# Designing a minibinder for a TNase-like protein

The target, a TNase-like domain-containing protein from Betaproteobacteria: MKHSFRKAVTLYATLLFAFGLAAPGLAQQRAATGPVTGVSDGDTFYMVIDGERVRLRLAQIDAPEKAQPFGRRAEQSLRDLIGKRKVTVTWAQADQYGRPVVQVEADGLNINAEQVRRGFAWAWPRYVTDPRLFDLQAEARAERRGLWADPNPVEPWVWRQVQKNRPR

The 88-residue starting binder: MQEEEDEENYRELLSLIARYRAAEGDPEERSKILLEGARLIAEILNENGTKNERVFRAMREFIAVLFGADSSSFRALGRELLRKLERR

In silico complex, binder last:
Amino acid sequence: MKHSFRKAVTLYATLLFAFGLAAPGLAQQRAATGPVTGVSDGDTFYMVIDGERVRLRLAQIDAPEKAQPFGRRAEQSLRDLIGKRKVTVTWAQADQYGRPVVQVEADGLNINAEQVRRGFAWAWPRYVTDPRLFDLQAEARAERRGLWADPNPVEPWVWRQVQKNRPR
Amino acid sequence: MQEEEDEENYRELLSLIARYRAAEGDPEERSKILLEGARLIAEILNENGTKNERVFRAMREFIAVLFGADSSSFRALGRELLRKLERR
Repeated sequence: MKHSFRKAVTLYATLLFAFGLAAPGLAQQRAATGPVTGVSDGDTFYMVIDGERVRLRLAQIDAPEKAQPFGRRAEQSLRDLIGKRKVTVTWAQADQYGRPVVQVEADGLNINAEQVRRGFAWAWPRYVTDPRLFDLQAEARAERRGLWADPNPVEPWVWRQVQKNRPR
Repeated sequence: MQEEEDEENYRELLSLIARYRAAEGDPEERSKILLEGARLIAEILNENGTKNERVFRAMREFIAVLFGADSSSFRALGRELLRKLERR
């Protein structure tokens, strides 16, 4: 009896795929656990997935750029959190550069949230799906943590636009 | 072009406010609407803003909705958007 139910579920998914329709609520979620092999900046790192070194982007947050104030400190914060450790990453999509956009967990700690709580990343309103990141950002701002020691910090997504549009 | 974009943004902000009011008693739907509107406001402000007074008024009305939310997270988001609105 249970075998018949499993066959019916499999056929349903196959038929939806065959007609080019995605089943509602069946969004594909990927996961991997593996060693971190490098940290590029405060929201970008590398790990081995299926024998290949993959460049990954932390979801929902934006850290100062390397050339931006606090960029080096944001990188160091991420390195302290995940460097030379095994992490678990989950994602459903890649960004415009082909990087998996990931939620990161290490030793039960939500790394994306921790970067915000420490004041080394912004909750990015365009991409946030967990509004609790704005509580963590408000806490970091009130405590003047990390980048919030600057009374007028610039959002990294604004920084990138300004740098791209600089007159020659 | 910019006039068309301003009109679309104005209508969408008003629609989000109406949808929020209609979603009373549905906190998950309300949270989705608040994130959606905050995203729209952030996009409008990051494009060097707009001069359209109706768009500004609609943004302020939506930020007031964020301040009225029964959630510290959404009130914190409202404060962040207000700072950005006032810096222009």

Binder helices 2 and 4 meet a site comprising the target's Pro125–Thr129 loop, a helical stretch bearing Pro131, Phe134, Asp135 and Arg141, and nearby Glu155. All structures and binding effects here come from computation, not experiment. Each variant is made from, and compared with, the running best, initially the starting binder.

## Ser73 to Asn

Problem: Binder Ser73, in helix 4, touches target Pro131 and hydrogen-bonds to Asp135. How does the Asn variant stack up on binding?

Solution: Far behind, by prediction, with no reliable placement on the target. Asn can also hydrogen-bond, but may be too large here.

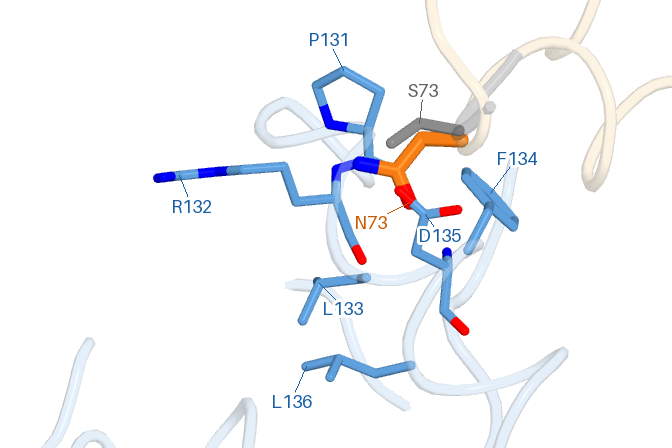
Ser73 (gray) to Asn (orange), overlaid on the earlier pose, with target residues Pro131 to Leu136 in blue. Each close-up shows one of several predicted models, with close polar atoms joined by dashes; a bond that most other predictions lack is treated as absent in the text.

## Ser73 to Phe

Problem: Does Phe in place of the same serine compromise recognition of the target?

Solution: Yes, severely in the model, and the pose is again uncertain. Both replacements outsize serine, suggesting little room beside target Pro131 and Asp135.

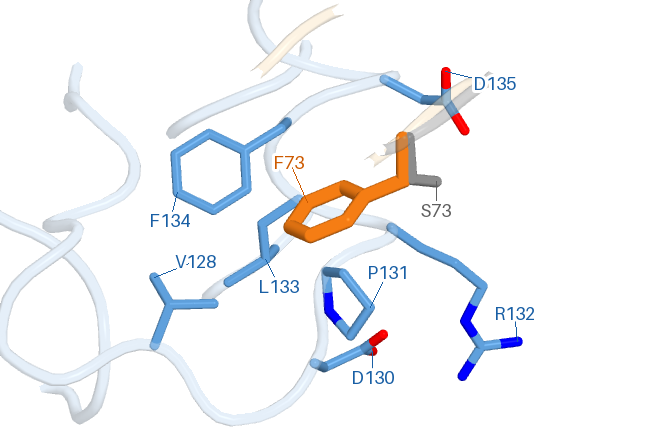
Ser73 to Phe, overlaid on the earlier pose near target Pro131 and Asp135.

## Leu77 to Phe

Problem: Binder Leu77, in helix 4, rests against target Phe134. What's the verdict on Phe?

Solution: Favourable: predicted binding improves, and this becomes the running best. Phe77 reaches target Pro125 as well as Phe134, probably filling the nonpolar patch more fully. Binder Ser73 gains contact with Arg132 and Glu80 with Phe134, while Leu35 leaves Pro131 and Arg39 stops leaning on Arg126.

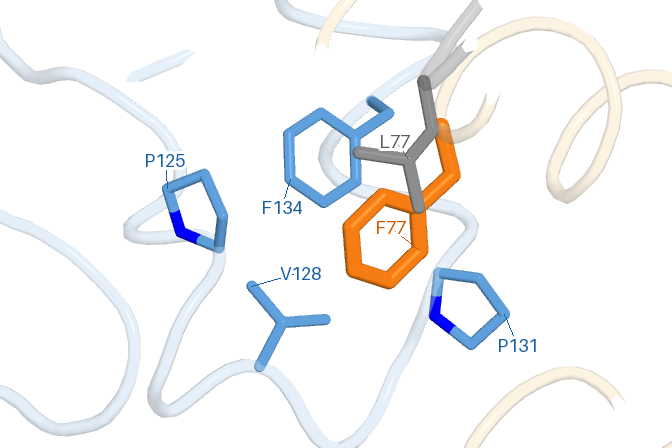
Leu77 to Phe, with target Pro125, Val128, Pro131 and Phe134.

## Ala76 to Ser

Problem: Binder Ala76, in helix 4, also touches target Phe134. Is the effect of Ser on affinity positive, negative or null?

Solution: About null, as computed, so Ala stays. Ser76 keeps that contact and hydrogen-bonds to target Asp135, and binder Ala42 meets Arg126. The new bond may merely replace bonds to water.

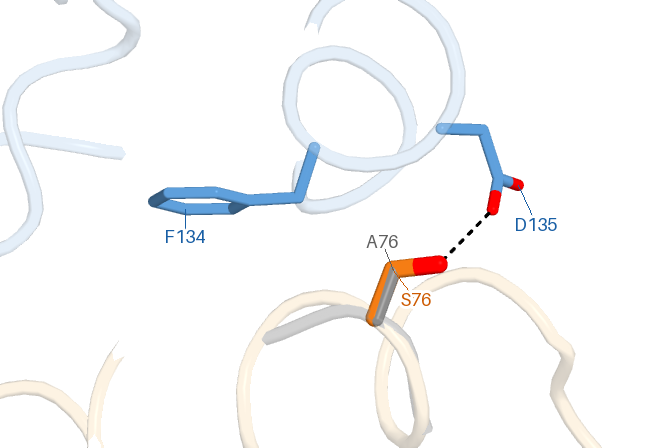
Ala76 to Ser, with target Phe134 and Asp135.

## Leu35 to Val

Problem: Binder Leu35, in helix 2, lies against target Thr129. True or false: Val would favor binding.

Solution: False; predicted binding is much worse, with no dependable pose. Valine is shorter and less suited to helices, so it may miss a fit that leucine achieves.

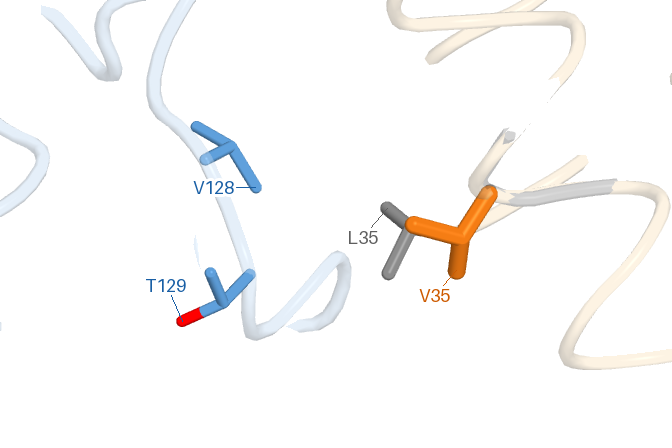
Leu35 to Val, overlaid on the earlier pose beside target Val128 and Thr129.

## Ala38 to Gly

Problem: Binder Ala38, in helix 2, has no lasting target contact. Tell me if Gly compromises binding.

Solution: It doesn't; it strengthens predicted binding and is carried forward. Gly38 makes no steady contact either, but binder Leu35 and Arg39 now rest on target Val128, and Ala42 on Arg126. Losing the methyl group may let the helix settle against the loop.

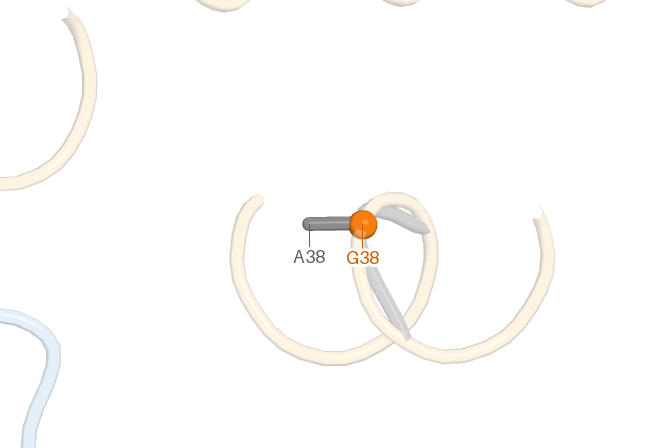
Ala38 to Gly, with the old binder overlaid on the new pose and no target residue close enough to draw.

## Glu5 to Leu and Phe67 to Leu

Problem: Neither binder Glu5, in helix 1, nor Phe67, in helix 3, steadily touches the target. How does the double Leu variant compare on binding?

Solution: It is predicted to be ahead, and both mutations are kept. Neither leucine engages the target, so contacts don't explain the gain, and neither mutation can be credited alone.

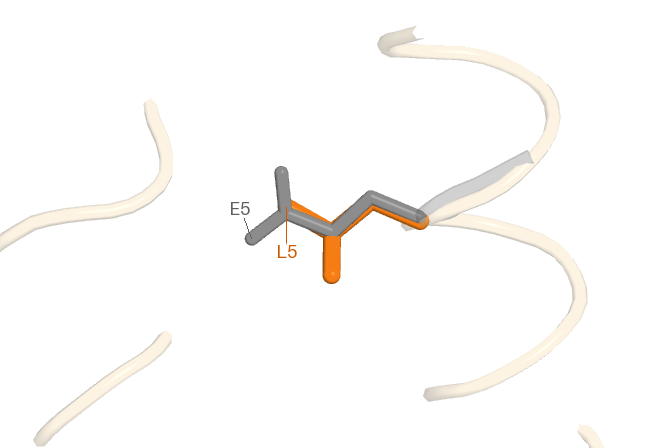
Glu5 to Leu, with no target residue in drawing range.

## Glu28 to Ala

Problem: Binder Glu28, in helix 2, lacks a stable target contact. Does Ala compromise recognition?

Solution: No, modelled recognition is about the same. Ala28 finds no steady partner either, and Glu stays.

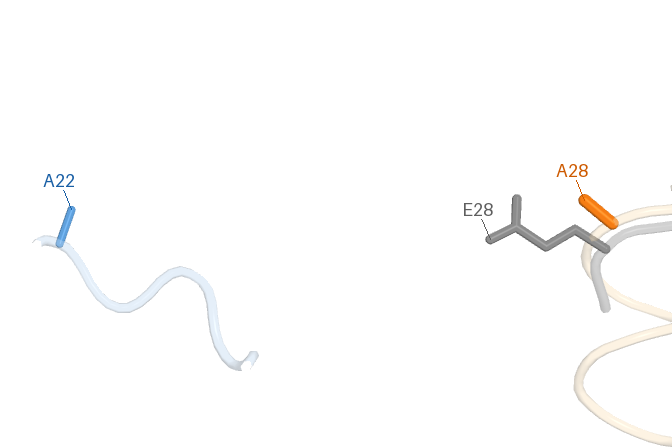
Glu28 to Ala, with target Ala22.

## Arg39 to Asn

Problem: Binder Arg39, in helix 2, touches target Val128 and hydrogen-bonds to its backbone, close to the like charge of Arg126. What's the verdict on Asn?

Solution: Neutral. Predicted binding hardly changes, so Arg stays. Asn39 hydrogen-bonds to the backbone of target Pro125 and Val128 and touches Arg126 without repulsion. However, binder Leu35 and Phe77 lose Val128, and Ser72 loses its bond to Asp135. Gains and losses plausibly cancel.

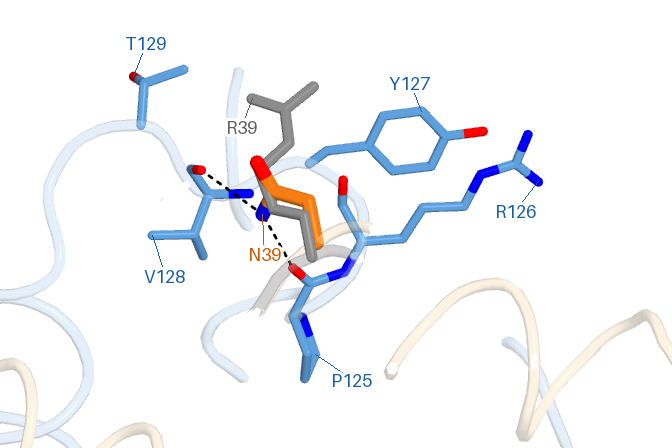
Arg39 to Asn, beside the target's Pro125–Thr129 loop.

## Arg39 to Gln and Phe74 to Asp

Problem: Binder Arg39 grips target Val128, while Phe74, in helix 4, covers Pro131. What effect do Gln39 and Asp74 together have on affinity?

Solution: A strongly negative one in the prediction, which yields no trustworthy pose. Asp74 puts a charge where a ring met nonpolar proline, a plausible cost, but Gln39 could also be responsible.

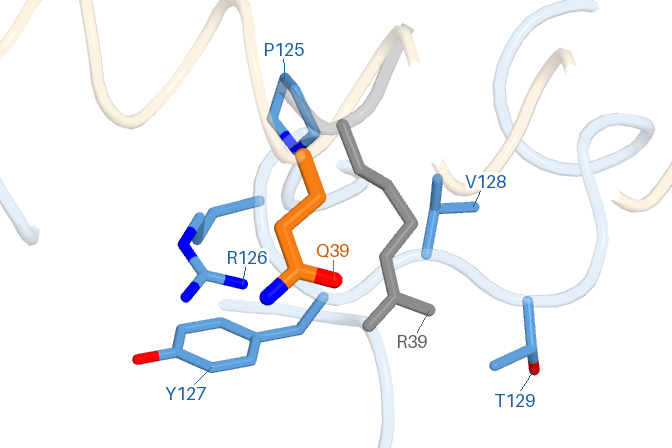
Arg39 to Gln, overlaid on the earlier pose beside target Pro125 to Thr129.

## Leu35 to Tyr

Problem: Binder Leu35 now contacts target Val128 and Thr129. True or false: Tyr would favor binding.

Solution: False; it is expected to disfavor binding heavily, and the binder's placement is uncertain. With smaller Val and larger Tyr both faring badly, the spot seems to need leucine's size and shape.

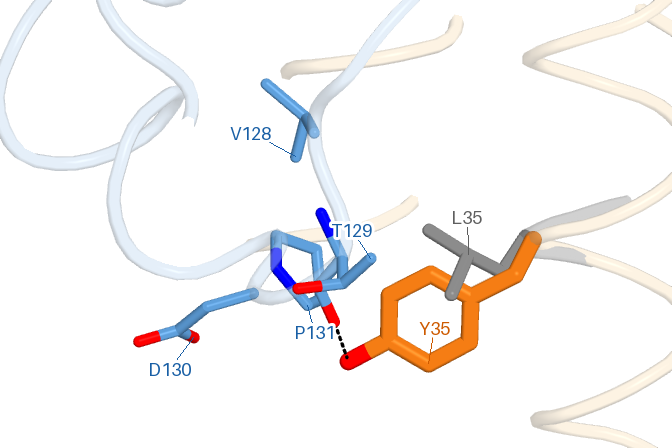
Leu35 to Tyr, with target Val128 to Pro131.

## Phe77 to Trp

Problem: Binder Phe77 now touches target Pro125, Val128 and Phe134. Tell me if Trp compromises binding.

Solution: Yes, predicted binding suffers badly. Trp77 keeps Pro125 and Phe134 but loses Val128. Binder Arg39 also stops resting on Val128, Ser73 on Arg132 and Ala76 on Phe134. Leu apparently underfills this space, while Trp may wedge the surfaces apart.

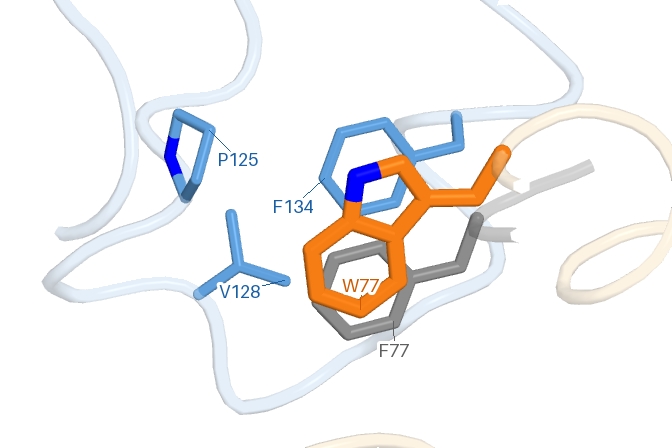
Phe77 to Trp, with target Pro125, Val128 and Phe134.

## Lys84 to Ser

Problem: Binder Lys84, in helix 4, began with a salt bridge to target Glu155 but now only grazes it and Trp157. How does the Ser variant stack up on binding?

Solution: Ahead, by prediction, making it the running best. Ser84 just brushes Glu155, while binder Asn46 gains contact with target Trp157. Trimming the long lysine may make room for that approach.

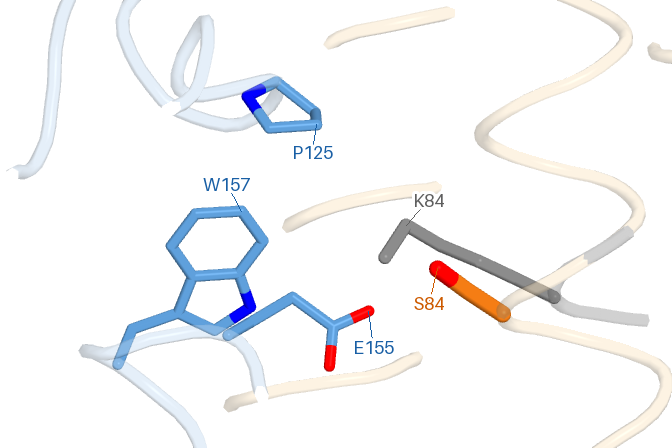
Lys84 to Ser, with target Pro125, Glu155 and Trp157.

## Arg11 to Gln

Problem: Binder Arg11, in helix 1, has no steady target partner. Does Gln compromise recognition?

Solution: No, computed recognition is essentially unaffected. Gln11 also stays off the interface, and Arg is retained.

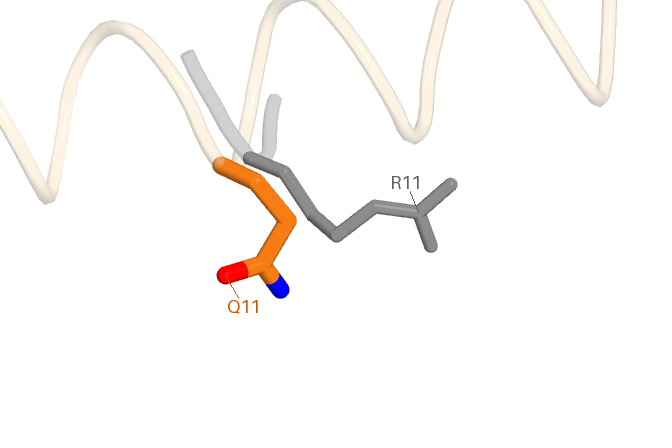
Arg11 to Gln, with no target residue near enough to show.

## Gly49 to Lys

Problem: Binder Gly49 sits in a loop, without lasting target contact. What's the verdict on Lys?

Solution: Neutral, with similar predicted binding. The added charge finds no steady partner on the target, and Gly stays.

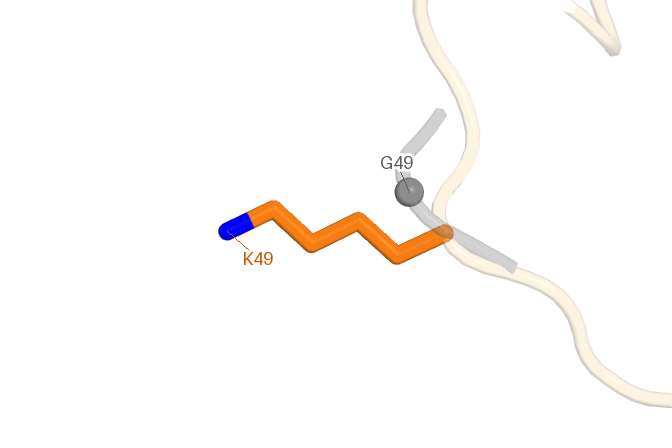
Gly49 to Lys, with no target residue close enough to draw.

## Arg39 to Glu

Problem: Binder Arg39 now lies against target Tyr127 and Val128, still bonded to the Val128 backbone and near Arg126. Is the effect of Glu on affinity positive, negative or null?

Solution: Sharply negative, as modelled. Glu39 touches target Arg126 but forms its salt bridge with Arg6, and the pose shifts. Binder Leu35 and Phe77 lose Val128, and Ala42 loses Arg126. Unlike Arg or Asn, the Glu side chain cannot donate a hydrogen bond to the loop backbone, which may matter more than matching charges.

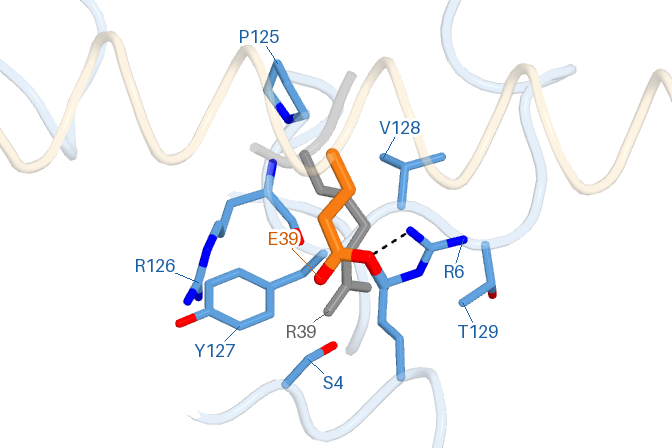
Arg39 to Glu, with target Ser4, Arg6 and Pro125 to Thr129.

## Leu81 to Asn

Problem: Binder Leu81, in helix 4, only skims target Pro125. True or false: Asn would favor binding.

Solution: False; predicted binding falls steeply, and no convincing pose emerges. So light a contact hardly explains this, and leucine may instead support the binder's own core.

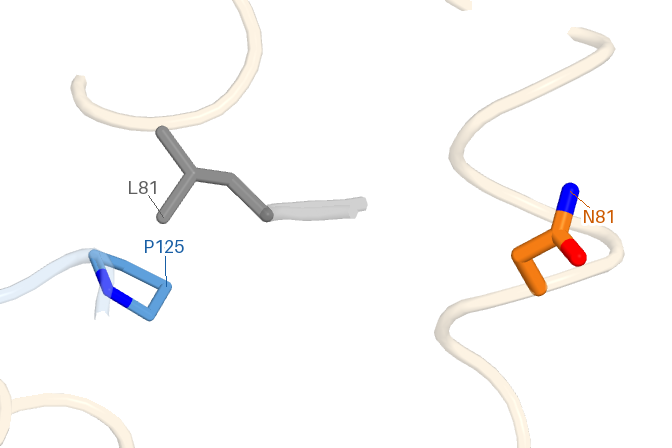
Leu81 to Asn, overlaid on the earlier pose near target Pro125.

## The resulting design

The overall best combines Glu5 to Leu, Ala38 to Gly, Phe67 to Leu, Leu77 to Phe and Lys84 to Ser. It is predicted to bind far better than the starting binder, with a confidently modelled interface.

Its sequence: MQEELDEENYRELLSLIARYRAAEGDPEERSKILLEGGRLIAEILNENGTKNERVFRAMREFIAVLLGADSSSFRAFGRELLRSLERR

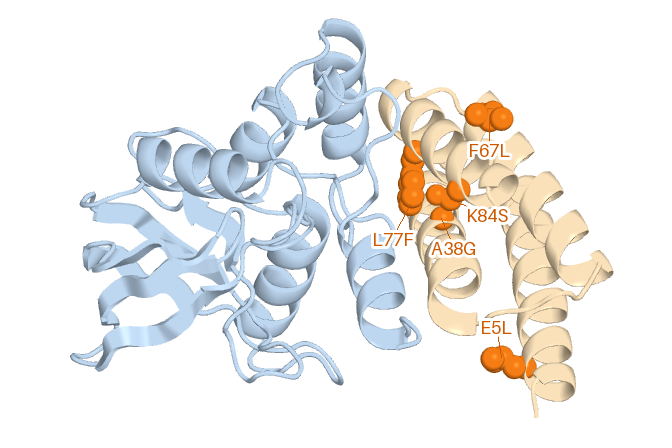
The final complex, with the target pale blue, the binder pale orange and side chains that differ from the start as orange spheres.

## What this target wants

The predictions favor a closely fitted nonpolar centre: binder Phe77 against target Pro125, Val128 and Phe134, Leu35 against Val128 and Thr129, and Phe74 over Pro131. They favor a small Ser73 bonded to target Asp135, and Arg or Asn at binder position 39 to hydrogen-bond with the loop backbone. Gly38 and Ser84 appear to help by giving neighbours room.

Polar contacts, not tested individually, border this centre. Binder Glu43 and Glu47 pair with target Arg126, Glu80 with Arg141 and Arg87 with Glu155, while Asn46 hydrogen-bonds to Trp157.

The predictions argue against enlarging binder Ser73, swapping Leu35 for Val or Tyr, growing Phe77 to Trp, placing Glu at 39 or Asn at 81, and combining Gln39 with Asp74. An added hydrogen bond or salt bridge alone does not ensure better predicted binding.